# Side-chain substitutions in a minibinder against FliS

The target was FliS from Gammaproteobacteria, a secretion chaperone for flagellin.

Target sequence: MNSQLAVDSYAQVHRSSAVESASPHKLICMLFDGALERIAQAKGAMEYGNIEMKGGKINSAITIVGGLRESLDPDQGGDIAENLDALYIYIQNILMKAHLENNPEKLDEAAHLLNELRSAWAQIGE

Starting 65-residue minibinder: MSVLALIRRAARENERALLRAASSAGAIDSDDPAERERAERTIRRMRRILYRELLGIDNYDEIHP

The two are predicted to dock like this:
């Protein structure tokens, strides 16, 4: 019990500090990374047959992608914002289908698309 | 042209405009106070999602400078 609490507190302090100090560009990268982590965890839960964990991790990934959608600026972003929103919607839809169909290939597709976006996004700030 | 190709091309041409196009958080350095305020709200929302979904902290309400 105490070692689990100590690990959780240590991890929370380090991740909380990274979130608080992150630039806007880095925060978006962290949202991409968070969604990818949740998809990987959902795929693992699917392999173990843990339906509750699978659903929770997929829902978390959908929520994180929703945050990316809500951060879009359609007035300034024009076509880029429109196309990103459509791609994010598609990702959310295939995540929902992955859960309903218990389909790991749809998790892989979502992860691939998010990783491509994350890679392109990372190049902007660097 | 795919969305990924469009993002990469725009990044080579105008990094700040792409950040603003992809997120209202990109206006944090704007001279317009209303745009800065929108950017600040977006940044807080992104932090809240990260705290809740990745750290398990459901009630992040603290004010940050």
């Amino acid at each position: 019990m105490n070692s689990q609490l100590a690990v959780d507190s240590y991890a929370q302090v380090h991740r909380s500090s990274a979130v608080e100090s992150a630039s806007p560009h880095k925060l978006i990268c962290m949202l991409f990374d968070g969604a990818l982590e949740r998809i990987a965890q959902a795929k693992g839960a699917m392999e173990y047959g843990n339906i509750e964990m699978k659903g929770g991790k997929i829902n978390s990934a959908i929520t994180i992608v929703g945050g990316l959608r809500e951060s879009l600026d359609p007035d300034q972003g024009g076509d880029i914002a429109e196309n990103l929103d459509a791609l994010y919607i598609y990702i959310q839809n295939i995540l929902m289908k992955a859960h309903l169909e218990n389909n790991p290939e749809k998790l892989d597709e979502a992860a691939h698309l998010l990783n491509e976006l994350r890679s392109a996004w990372a190049q902007i700030g660097e | 042209m795919s969305v990924l190709a469009l993002i990469r091309r725009a990044a080579r041409e105008n990094e700040r405009a792409l950040l603003r196009a992809a997120s209202s958080a990109g206006a944090i350095d704007s001279d317009d106070p209303a745009e800065r305020e929108r950017a600040e709200r977006t940044i807080r929302r992104m932090r809240r999602i990260l705290y809740r979904e990745l750290l398990g902290i459901d009630n992040y309400d603290e004010i940050h400078p």

The site was mostly helical, with hydrophobic residues such as L27, L31 and W121 alongside polar ones such as E20, S71 and D73. No binding experiments back this account; both structures and outcomes were computed.

## Round 1: R20Q

Of the two, the starting design and its R20Q variant, neither was predicted to bind better. In binder helix 2, arginine had only grazed target D73 and Q76, and glutamine made no lasting contact. The starting design remained the current lead.

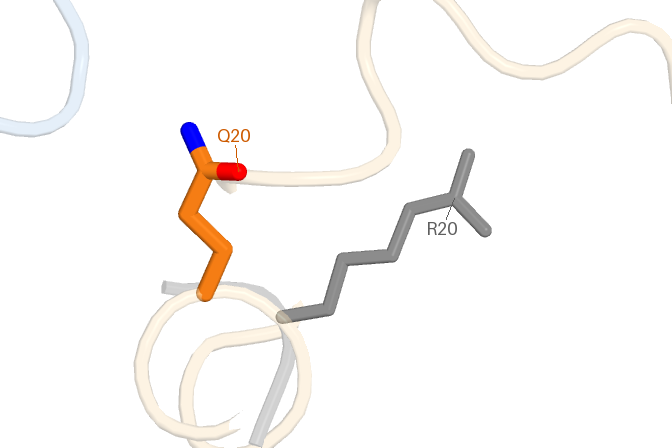
R20Q, with the old side chain gray and the new orange; target residues would be blue, but none is close enough to draw. Throughout, dashed lines are the polar contacts of just the one model drawn; a bond that most other predictions lack is treated as absent in the text.

## Round 2: A21S

The A21S variant seemed, in the model, to bind about as strongly as the current lead. Alanine in helix 2 had rested against target G77 and I80. Serine traded that for a backbone-to-backbone hydrogen bond with G77, apparently an even exchange, and was not kept.

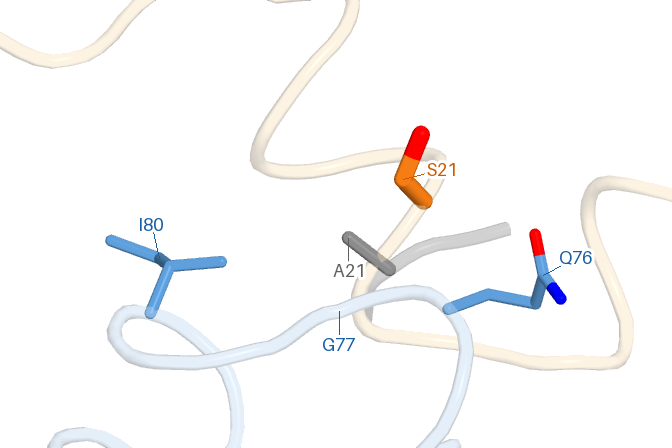
A21S beside target Q76, G77 and I80.

## Round 3: A22Q

With A22Q, predicted affinity rose. Alanine in helix 2 had touched only target W121. Glutamine also reached I28 and Y88, and hydrogen-bonded to S71, Y88 and the L68 backbone. A larger polar side chain probably suited this partly greasy, partly polar pocket. The variant became the current lead.

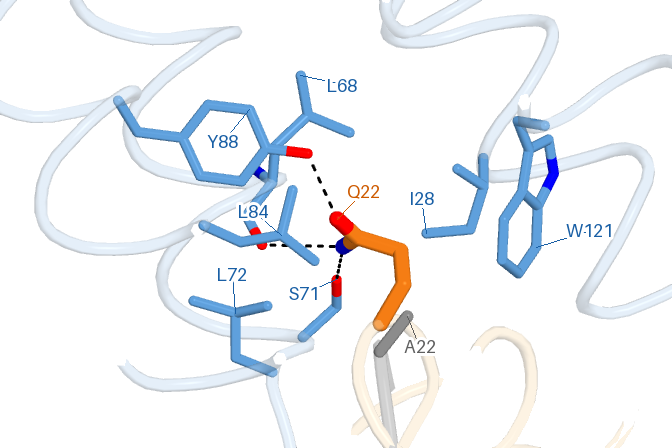
A22Q among target I28, L68, S71, Y88 and W121.

## Round 4: A11I

As a result of A11I, computed affinity was lost. Both residues, in helix 1, lay against target A120. The contacts gave no clear cause, though branched isoleucine may have been too bulky there. Alanine stayed.

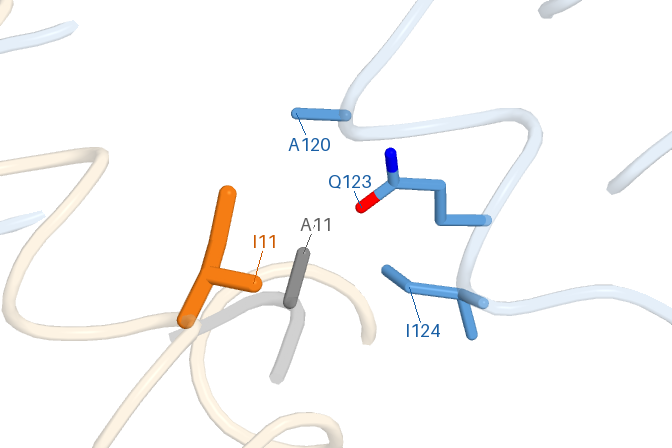
A11I near target A120, Q123 and I124.

## Round 5: R45A

R45A brought no change in predicted binding. It removed a salt bridge from helix 3 to target E70, while binder R38 formed new ones with target D73 and D75. The E70 pairing looked dispensable, though the lead kept its arginine.

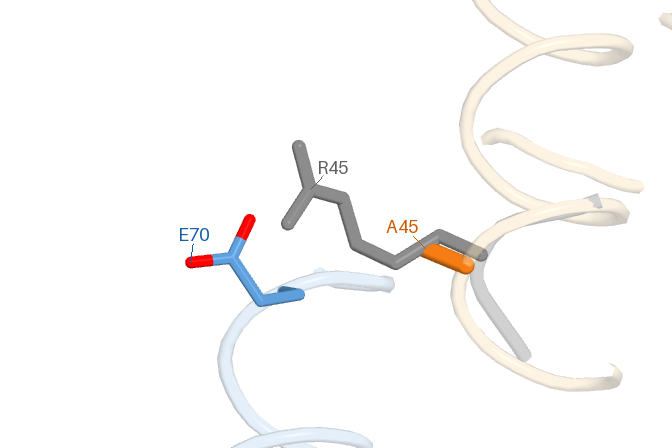
R45A opposite target E70.

## Round 6: R45K

Between R45K and the current lead, the prediction favored neither. Lysine preserved the charge but only brushed target E70. With no replacement salt bridge appearing this time, the tie reinforced the idea that the original contributed little. Lysine was not adopted.

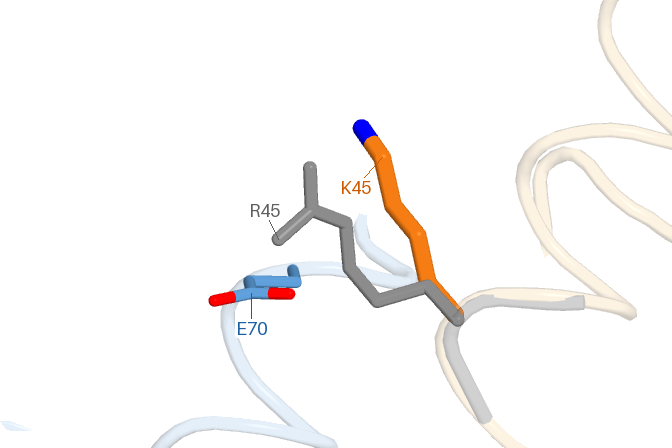
R45K opposite target E70.

## Round 7: E15P

The E15P variant appeared to bind more strongly in the model and became the current lead. Glutamate had leaned on target I124, which proline hardly reached, and binder R38 gained salt bridges to target D73 and D75. Those bridges had brought no net gain in round 5, so the contacts left this result unexplained. Proline may have stiffened this early part of helix 2, or shedding a charge near the target's acidic end may have helped.

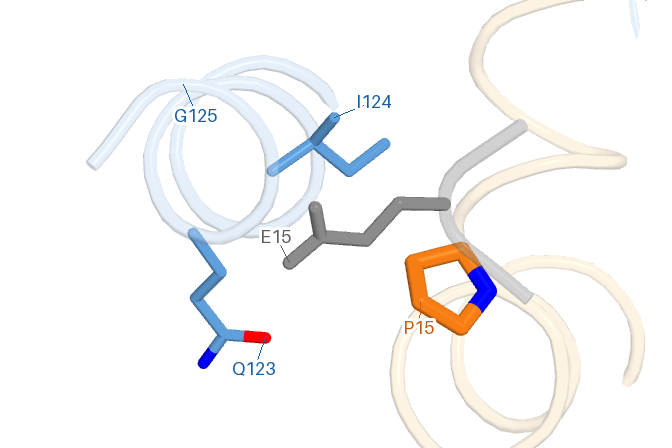
E15P beside target Q123, I124 and G125.

## Round 8: R47K

With R47K, expected affinity was neither raised nor lowered. Like arginine, lysine in helix 3 lay against target V19, E20 and L27, with a salt bridge and a hydrogen bond to E20. Either long, positive side chain evidently served, and the lead was unchanged.

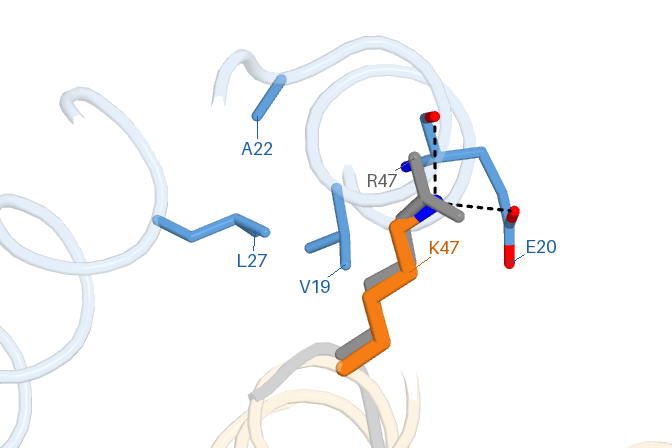
R47K with target V19, E20, A22 and L27.

## Round 9: L50Q

L50Q caused a large loss of predicted affinity and was discarded. Leucine in helix 3 had nestled among target V19, L27, M30 and L31. Glutamine kept most of those neighbors and hydrogen-bonded to the L27 backbone, but that probably could not repay the cost of burying a polar amide in a hydrophobic patch.

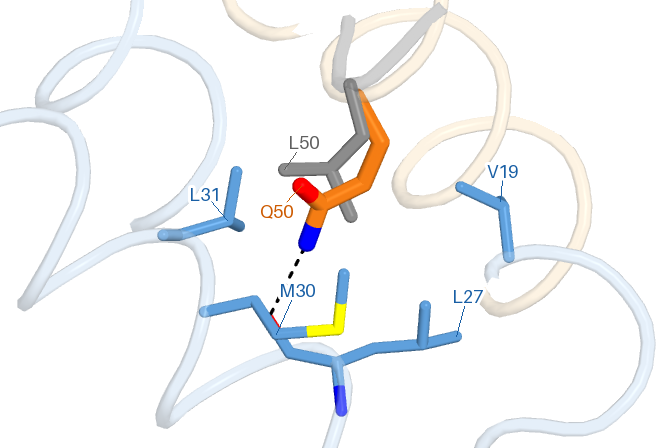
L50Q among target V19, L27, M30 and L31.

## Round 10: T42Y

T42Y gave a worse predicted binder. Threonine in helix 3 had sat against target S71, whereas tyrosine merely skimmed E70. Binder S24 also lost a hydrogen bond to the S71 backbone, suggesting that the ring disturbed a close fit. Threonine stayed.

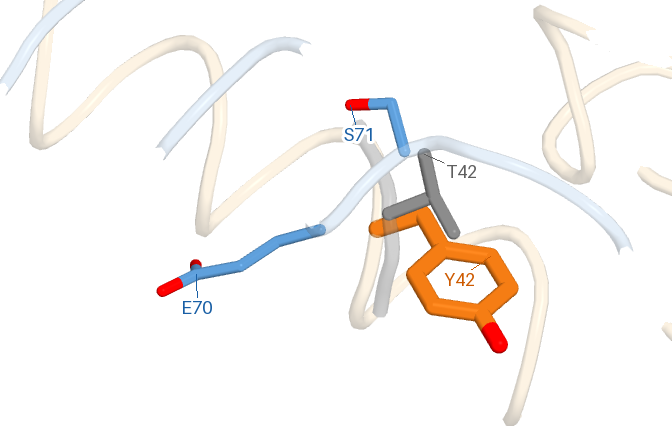
T42Y near target E70 and S71.

## Round 11: R20S

Of R20S and the current lead, the better predicted binder was the lead. Arginine by now rested on target Q76, while serine made only glancing contact with D73 and Q76. Since glutamine had been tolerated earlier, charge alone was an unlikely explanation. Length or helix stability may have mattered, although the two rounds began from different leads.

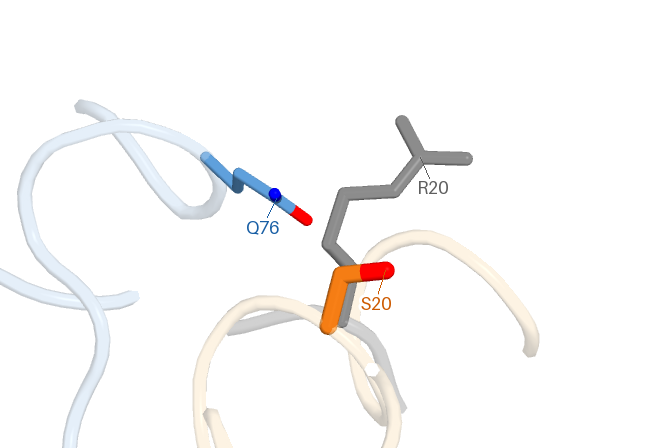
R20S beside target Q76.

## Round 12: S23R

The S23R variant seemed to bind less strongly in the model and was dropped. Serine, in the loop after helix 2, had lightly touched target P24, S71 and W121. Arginine gained a salt bridge to D73 and a hydrogen bond to the L72 backbone, but binder Q22 and S24 lost backbone hydrogen bonds with target S71. Those were probably worth more than the new charge pair.

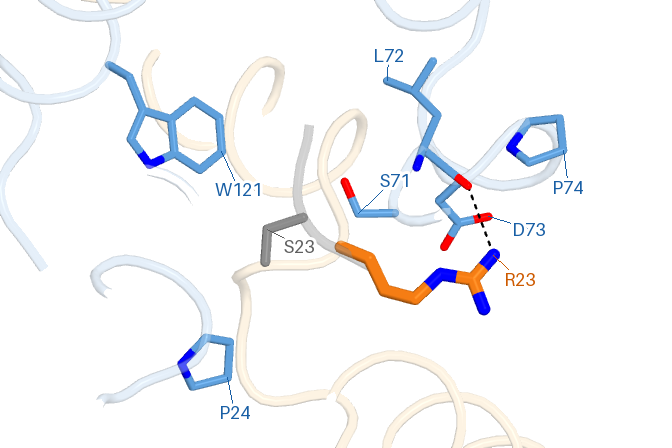
S23R near target P24, S71, L72, D73 and W121.

## Round 13: Q22D

With Q22D, computed affinity held about level. Aspartate retained contact with target I28 and W121 and a hydrogen bond to S71, but gave up the bonds to L68 and Y88. The shared contacts may therefore have been what mattered in round 3. The lead kept glutamine.

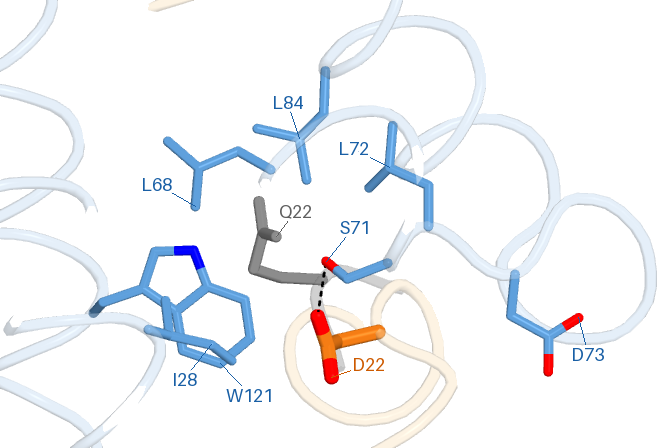
Q22D among target I28, L68, S71 and W121.

## Round 14: A25V

A25V cost predicted affinity, so alanine stayed. Both loop residues touched target P24. Binder R38 lost its salt bridges, but that had been harmless in round 8. The contacts thus did not settle the cause; valine's branching may have strained the loop.

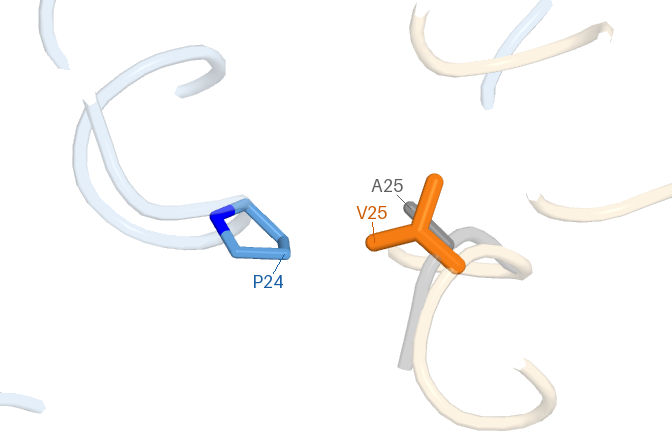
A25V against target P24.

## Round 15: L19R

L19R gave a better predicted binder and became the current lead. Leucine in helix 2 had lain against target W121 and I124. Arginine instead hydrogen-bonded to the backbone of I124, G125 and E126. Its long, positive side chain plausibly suited the exposed carbonyls at the target's acidic C-terminus.

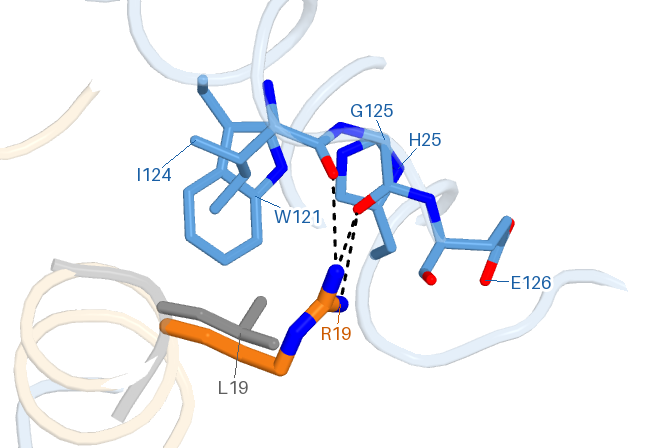
L19R near target H25, W121, I124, G125 and E126.

## Round 16: L4M

Neither the L4M variant nor the current lead was predicted to bind better. Leucine in helix 1 had contacted target E116 and L117, and methionine also reached L87 and L113. Its flexibility may have offset the wider contact. Leucine stayed.

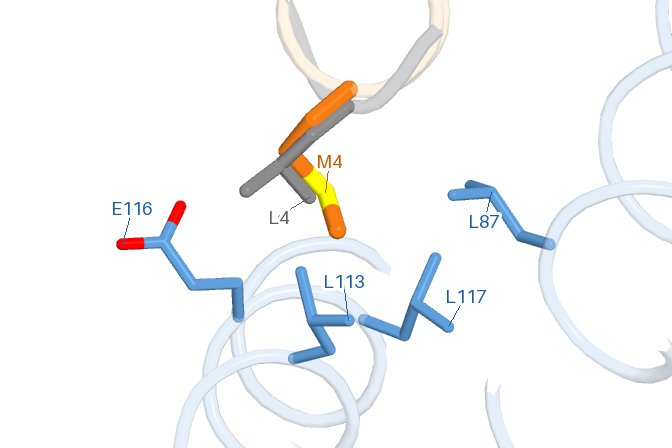
L4M among target L87, L113, E116 and L117.

## What the predictions favored

The best design came from round 15. It carried A22Q, E15P and L19R, and was predicted to bind far better than the start, with a confidently modelled interface.

Final sequence: MSVLALIRRAARENPRALRRAQSSAGAIDSDDPAERERAERTIRRMRRILYRELLGIDNYDEIHP

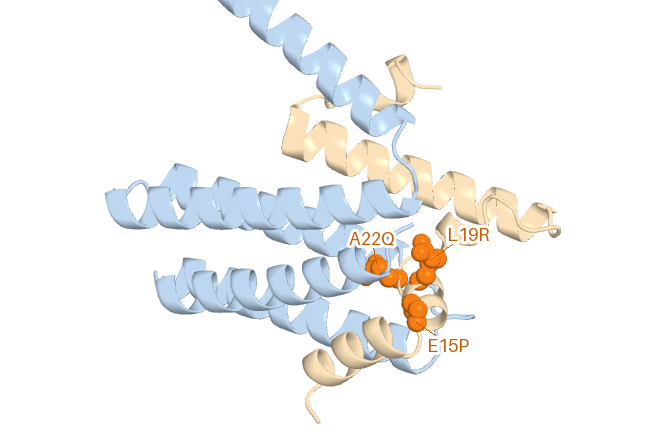
The final complex, with the target pale blue, the binder pale orange and the substituted side chains as orange spheres.

The predictions favored a hydrophobic side chain at binder position 50, facing target V19, M30 and L31. Position 22 suited a polar residue able to reach target I28 and W121 while hydrogen-bonding to S71. Arginine was preferred at binder position 19, by the target's C-terminus, and proline at 15, for less certain reasons. Position 47 accepted arginine or lysine opposite target E20, while 4, 21 and 45 tolerated the changes tried.

The things to avoid were a polar residue at binder position 50, serine at 20, and added bulk at 11, 23, 25 or 42. Above all, the predictions favored keeping the hydrophobic patch covered and the backbone bonds to target S71 intact over adding another salt bridge.